# Reading a nanobody interface on ribonuclease VapC

The starting design is a 112-residue nanobody modelled against ribonuclease VapC, on a largely helical surface. Every structure here is computed, and every verdict on binding comes from a score for the predicted interface, not from a measurement.

Target sequence: MIADTDFLIDLMKRDTGARQKLRELEAEGIPVKIPAMAVLELYIGVGAEMSDDEEREVREILRPHPFVPMSDEISRIAGRRIGEGDTSKLKKNKGDAAIGATGEVEGEAVLTRNVDDFEAFGFDVETY

Starting nanobody: EVQLVESGGGLVQAGGSLRLSCVASGINFRMPIAAWYRQPPGNERDWVATIRGDGILYADSVKGRFTVSRDNAKNTLYLQMNSLEPEDTATYYCWDYFDFIWGQGTLVTVSS

Backbone model:
Amino acid sequence: MIADTDFLIDLMKRDTGARQKLRELEAEGIPVKIPAMAVLELYIGVGAEMSDDEEREVREILRPHPFVPMSDEISRIAGRRIGEGDTSKLKKNKGDAAIGATGEVEGEAVLTRNVDDFEAFGFDVETY
Amino acid sequence: EVQLVESGGGLVQAGGSLRLSCVASGINFRMPIAAWYRQPPGNERDWVATIRGDGILYADSVKGRFTVSRDNAKNTLYLQMNSLEPEDTATYYCWDYFDFIWGQGTLVTVSS
Repeated sequence: MIADTDFLIDLMKRDTGARQKLRELEAEGIPVKIPAMAVLELYIGVGAEMSDDEEREVREILRPHPFVPMSDEISRIAGRRIGEGDTSKLKKNKGDAAIGATGEVEGEAVLTRNVDDFEAFGFDVETY
Repeated sequence: EVQLVESGGGLVQAGGSLRLSCVASGINFRMPIAAWYRQPPGNERDWVATIRGDGILYADSVKGRFTVSRDNAKNTLYLQMNSLEPEDTATYYCWDYFDFIWGQGTLVTVSS
């Protein structure tokens, strides 16, 4: 599974659905992988108004999970899907495109509640 | 309600060993993602190790000296500490990822 940024934010907020989904995936031995774009988006929030304690929580949420760097292949897929987008919304949604392209390269679905945006790019999704 | 209780701390000579335990209170509790932290006197809490499934990550300062293990039947997380140094003196805490629960801590003092 590839984590959407909002899934990680929901874990930090102790969202019951996000925590339950992660427990299920861990019990099944299915890793939740962290795309580089999700780290970038979390650290926009860190730079904006997070306290030192909140930043520490971001580090702890990320620490146990495998990281997937932004490769050349991921970048090319993301850029193509943005360019193929039918609306100005899709052409502006670089974050979701990069996250979804990470899922495509890894052969895994994106774990998200924003199903419509990822499906509009043509990516596989799993909700929580 | 879940609670975490650390034990096994004490006074040990440099070069010695200790094994810490973290017992989760509650029947059928599991810690699929858990961690050890330590807080040296007068300093901030530092990450020591994290366990997720069968994978374990260690801080560079403890690699090769500390080992994390788990006994799911006893709901217990262990920290085996070998080749202890005075710099390892701290209160050691276990932490649960899912509920963000801390134990009360167990004090380890390493004398030179």

Residues are numbered sequentially along each chain, not by an antibody scheme.

The nanobody's CDR3 loop lays Tyr97 against the target's Leu22, Ile61 and Pro64, Phe98 against Leu22 and Arg23, and Phe100 against Arg14, Glu57 and Ile61. Its Asp99 pairs with Arg19 and Arg23, and its Trp95 rests on Glu60. From CDR1 and CDR2, Pro32, Ile33, Thr50 and Arg52 gather around the target's Glu26 and Pro64. The binder's Leu57 and framework Trp47 meet Arg63, while framework Tyr37 hydrogen-bonds to Glu60.

Each mutant is made from, and compared with, the best design so far, called the template. All substitutions are in the nanobody.

## 1. Positions 97 and 99

Q: What follows from Tyr97→Trp with Asp99→Ser, both in CDR3?

A: Predicted affinity falls sharply. In the template, Tyr97 hydrogen-bonds to the target's His65 and Ile61 backbone, and Asp99 forms salt bridges with Arg19 and Arg23. Tryptophan is bulkier and lacks the hydroxyl, while serine has no charge. Either could be responsible, and the mutant cannot be placed reliably enough to read its contacts.

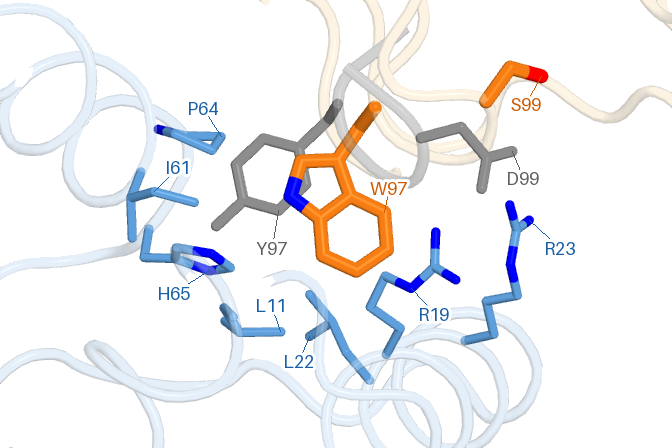
Tyr97→Trp and Asp99→Ser overlaid on the template's pose near Arg19, Arg23, Ile61 and His65, with old side chains gray, new ones orange and target residues blue. In every panel, a dashed line is a polar contact in that particular model; a bond that most other predictions lack is treated as absent in the text.

## 2. Positions 97 and 98

Q: How does the CDR3 pair Tyr97→Phe and Phe98→Tyr fare?

A: It ranks far worse, with no dependable binding mode. In effect, a hydroxyl moves one residue along. Position 97 loses its side chain's means of hydrogen bonding, and a polar group is added to the ring that lay against the target's Leu22 and Arg23. This mutant alone cannot separate the two effects.

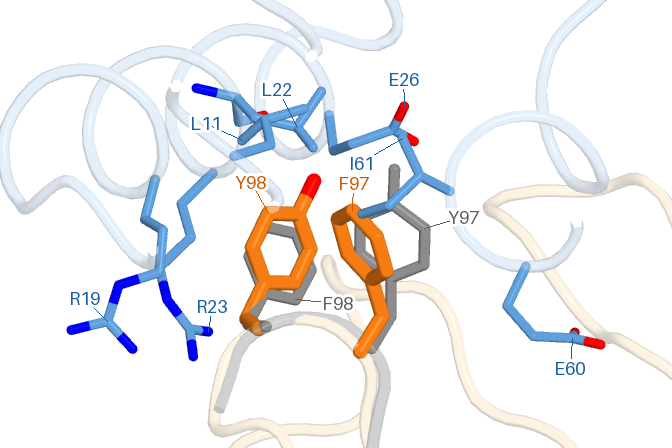
Tyr97→Phe and Phe98→Tyr overlaid on the template's pose near Leu22, Arg23 and Ile61.

## 3. Positions 32 and 98

Q: What happens with Pro32→Trp in CDR1 and Phe98→Val in CDR3?

A: The mutant is inferior by the score, and its placement is uncertain. Pro32 touched the target's Glu26, while Phe98 covered Leu22 and Arg23 and hydrogen-bonded to Arg19 through its backbone. Tryptophan may be too large, or valine too short to reach.

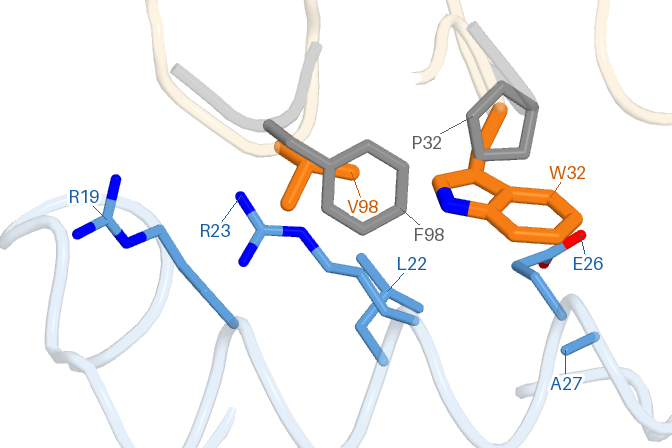
Pro32→Trp and Phe98→Val beside Leu22, Arg23 and Glu26.

## 4. Position 99

Q: What is the effect of Asp99→Asn in CDR3?

A: Predicted affinity falls. Asparagine hydrogen-bonds to the target's Arg19, and through its backbone to Arg14, but the salt bridges to Arg19 and Arg23 are gone. Since the two side chains are nearly the same shape, the negative charge is probably what suits this pair of arginines on the target's helix.

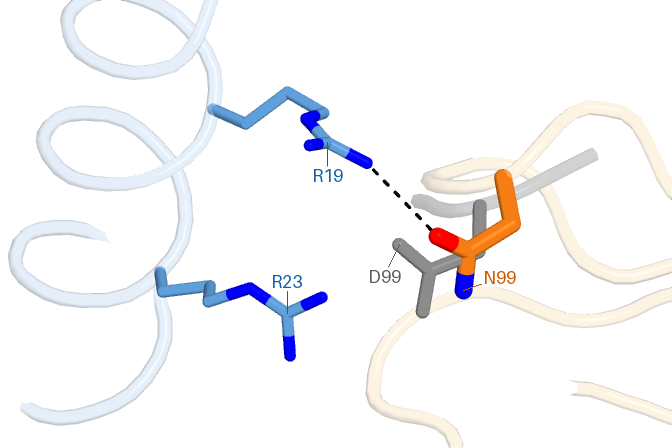
Asp99→Asn beside Arg19 and Arg23.

## 5. Position 97

Q: How does Tyr97→Ser in CDR3 compare with the template?

A: It ranks much worse, and the model settles on no trustworthy arrangement. Serine keeps a hydroxyl but removes the ring that lay against the target's Leu22, Ile61 and Pro64. So short a side chain probably can neither cover that nonpolar patch nor reach tyrosine's hydrogen-bond partners.

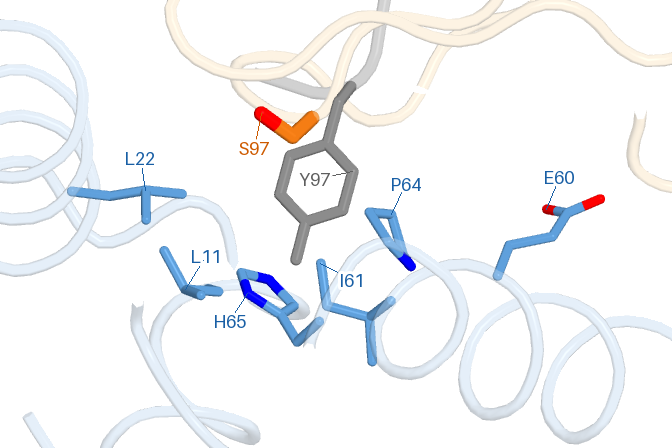
Tyr97→Ser near Leu22, Ile61, Pro64 and His65.

## 6. Position 97

Q: And Tyr97→Asp, at the same place?

A: Predicted affinity drops steeply, and the docking is unreliable. Aspartate offers a short, charged group to the target's nonpolar Leu22, Ile61 and Pro64. Burying it would probably be costly, and it cannot normally donate a hydrogen bond as tyrosine can.

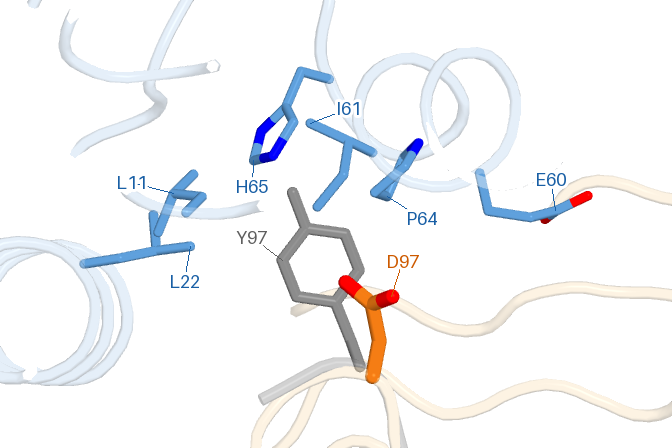
Tyr97→Asp overlaid on the template's pose near Leu22, Ile61, Pro64 and His65.

## 7. Positions 32 and 52

Q: What comes of Pro32→Gln in CDR1 with Arg52→Phe in CDR2?

A: The pair ranks worse and leaves the pose in doubt. Arg52 made a salt bridge to the target's Glu26 and a hydrogen bond to the Pro64 backbone, and phenylalanine's side chain can make neither. That is a plausible cause, but glutamine also replaces a rigid proline that touched Glu26.

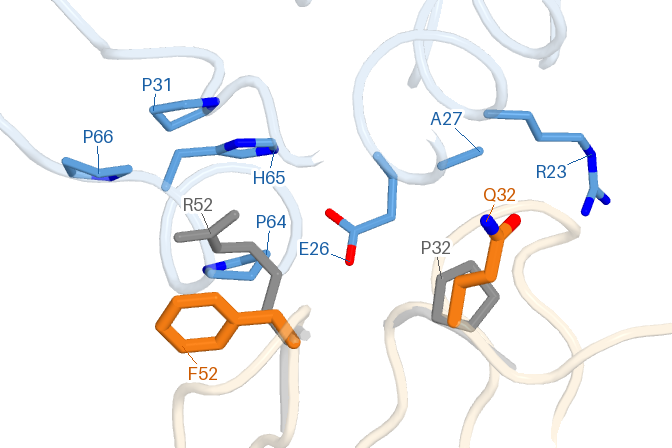
Pro32→Gln and Arg52→Phe near Glu26 and Pro64.

## 8. Positions 95 and 99

Q: Where do Trp95→Leu and Asp99→Glu, both in CDR3, leave the design?

A: It is far inferior by the score, with no credible placement. Leucine shrinks the side chain that rested on the target's Glu60. Glutamate keeps the charge that paired with Arg19 and Arg23 but carries it one carbon farther out. Lost bulk or altered salt-bridge geometry could each contribute.

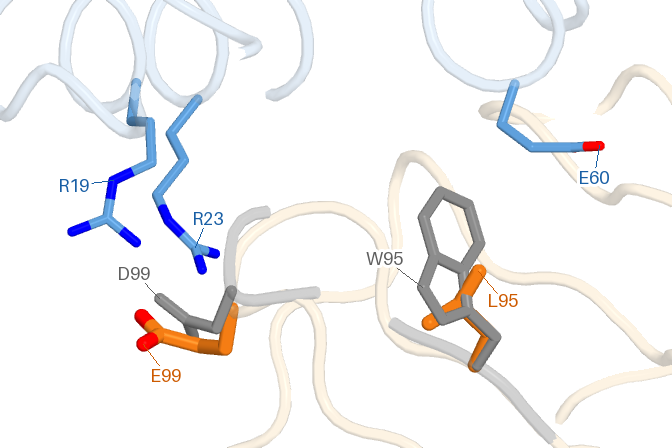
Trp95→Leu and Asp99→Glu overlaid on the template's pose near Arg19, Arg23 and Glu60.

## 9. Positions 97 and 100

Q: What does Tyr97→Arg with Phe100→Leu do in CDR3?

A: Predicted affinity falls a long way, and no contacts can be read with confidence. Arginine brings a flexible, charged chain to tyrosine's mostly nonpolar site, while leucine removes the ring that met the target's Arg14, Glu57 and Ile61. The earlier single substitutions make position 97 a suspect, without clearing position 100.

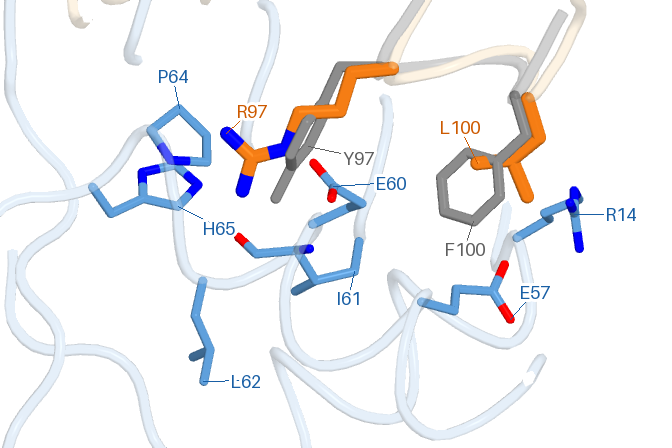
Tyr97→Arg and Phe100→Leu overlaid on the template's pose near Arg14, Glu57, Ile61 and Pro64.

## 10. Position 33

Q: What is the result of Ile33→Ala in CDR1?

A: The mutant ranks far worse, and its position on the target becomes uncertain. Isoleucine touched both Glu26 on a target helix and Pro64 in a target loop. Alanine's lone methyl probably leaves a gap between them, suggesting that bulk matters here even without a hydrogen bond.

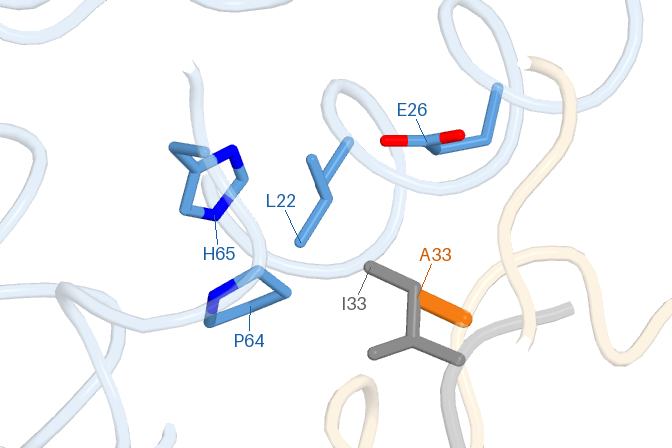
Ile33→Ala near Glu26 and Pro64.

## 11. Positions 30 and 100

Q: How do Arg30→Lys in CDR1 and Phe100→Tyr in CDR3 perform?

A: Predicted affinity is essentially unchanged, so the template stays. Neither arginine nor lysine at 30 keeps in contact with the target. Tyr100 still lies against Arg14 and Ile61 but no longer Glu57, and the binder's Arg52 loses its hydrogen bond to the Pro64 backbone. The added hydroxyl appears tolerated.

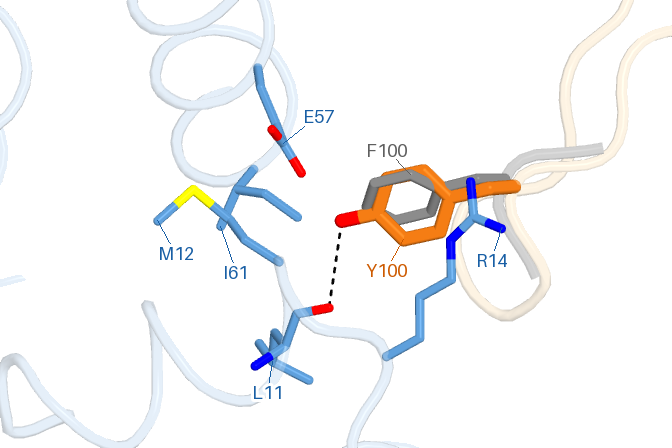
Phe100→Tyr near Arg14, Glu57 and Ile61.

## 12. Positions 98 and 100

Q: What if Phe100→Tyr comes with Phe98→Leu, also in CDR3?

A: Predicted affinity rises sharply, and this mutant becomes the template. Leu98 keeps the contacts with the target's Leu22 and Arg23, though the backbone hydrogen bond to Arg19 is absent in this model. Tyr100 meets Arg14 and Ile61, and the binder's Tyr37 gains a hydrogen bond to Arg63.

The contacts do not explain so large a gain. Leucine may fit the helix better than a rigid ring, as the previous mutant's level result hints, but it is never tested alone and the two substitutions may cooperate.

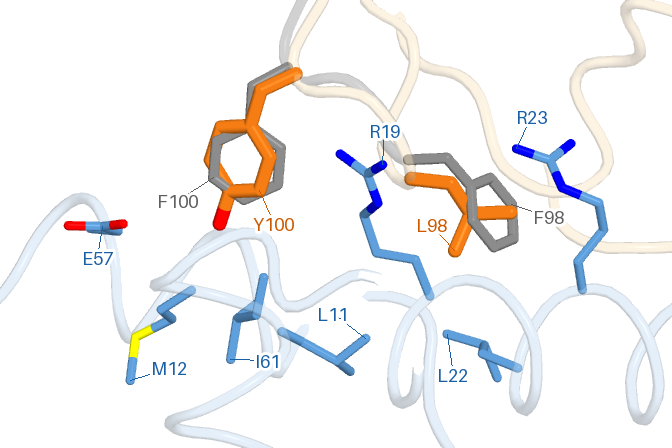
Phe98→Leu and Phe100→Tyr near Arg19, Leu22, Arg23 and Ile61.

## 13. Position 32

Q: On this template, what does Pro32→Tyr in CDR1 do?

A: It is superior by the score and is carried forward. Proline touched only the target's Glu26, whereas tyrosine extends along the helix over Arg23, Glu26 and Ala27. That wider coverage is the likely benefit, although size alone may not suffice, since tryptophan here was part of a losing pair. The binder's Tyr37 also shifts its hydrogen bond from Arg63 to Glu60.

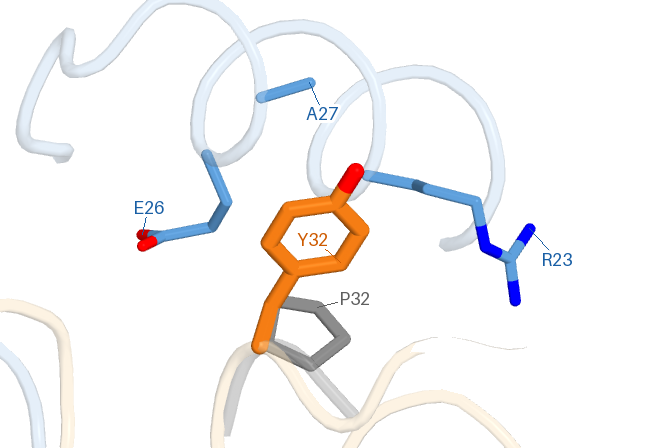
Pro32→Tyr beside Arg23, Glu26 and Ala27.

## 14. Position 97

Q: What happens when Tyr97→Phe in CDR3 is made by itself?

A: Predicted affinity falls heavily. The ring still sits against the target's Leu22, Ile61 and Pro64, but the hydrogen bonds to His65 and the Ile61 backbone vanish. Only the hydroxyl differs, so those bonds probably account for the loss. Set beside the serine result, this suggests that the site needs ring and hydroxyl together.

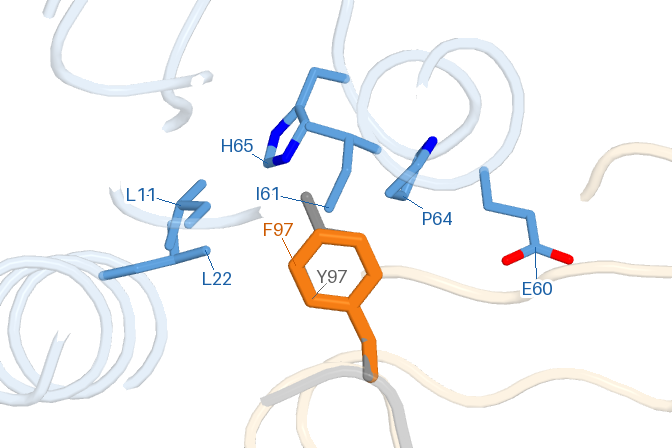
Tyr97→Phe near Leu22, Ile61, Pro64 and His65.

## 15. Positions 32 and 100

Q: How does Tyr32→Leu in CDR1 with Tyr100→Ser in CDR3 turn out?

A: It ranks worse. Leu32 has no lasting contact where tyrosine covered three helix residues. In the current template, Tyr100 leans on the target's Arg14 and hydrogen-bonds to the Leu11 backbone, but serine only grazes Arg14. The binder's Leu98 also loses its backbone bond to Arg19, which had returned in the template, while its Met31 newly touches Ala27. Both smaller side chains give up contact, so the cost cannot be assigned to one.

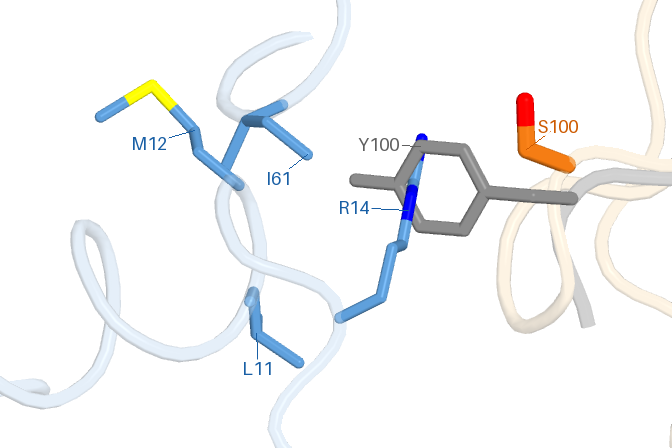
Tyr100→Ser near Leu11 and Arg14.

## 16. Position 97

Q: What does Tyr97→His in CDR3 give?

A: The mutant is markedly inferior by the score, and no reliable complex emerges. Histidine is aromatic and can hydrogen-bond, but it is shorter and more polar than tyrosine. It probably cannot cover the target's Leu22, Ile61 and Pro64 while also reaching His65 and the Ile61 backbone.

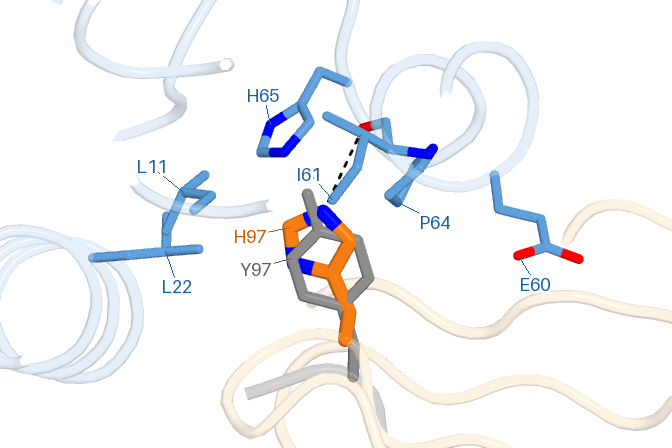
Tyr97→His near Leu22, Ile61, Pro64 and His65.

## The resulting design

The best design is mutant 13, which carries Pro32→Tyr, Phe98→Leu and Phe100→Tyr. It ranks far better than the start, and its interface is predicted with confidence.

Final nanobody: EVQLVESGGGLVQAGGSLRLSCVASGINFRMYIAAWYRQPPGNERDWVATIRGDGILYADSVKGRFTVSRDNAKNTLYLQMNSLEPEDTATYYCWDYLDYIWGQGTLVTVSS

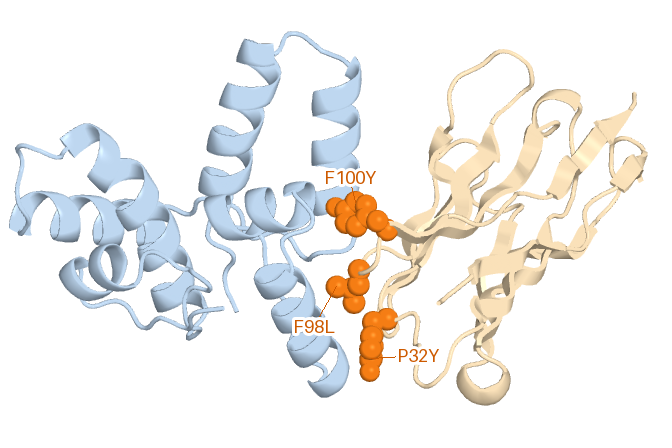
The final complex, with the target pale blue, the nanobody pale orange and the side chains that differ from the start as orange spheres.

## What VapC wants from a binder

The predictions favor tyrosine at binder position 97, with its ring on the target's Leu22, Ile61 and Pro64 and hydrogen bonds to His65 and the Ile61 backbone. They also favor a negative aspartate at 99 facing Arg19 and Arg23, isoleucine's bulk at 33 between Glu26 and Pro64, and tyrosine at 32 along Arg23, Glu26 and Ala27.

Leucine at 98, against Leu22 and Arg23, and tyrosine at 100, by Leu11 and Arg14, are favored as a pair. Arginine at 52 opposite Glu26 looks worth keeping, though it is never changed alone. Framework Tyr37, Glu44 and Trp47 meet the target's Glu60, Arg56 and Arg63 respectively, but remain untested.

The predictions disfavor every replacement tried for Tyr97, neutralizing Asp99, trimming Ile33 to alanine, and shrinking both Tyr32 and Tyr100 together.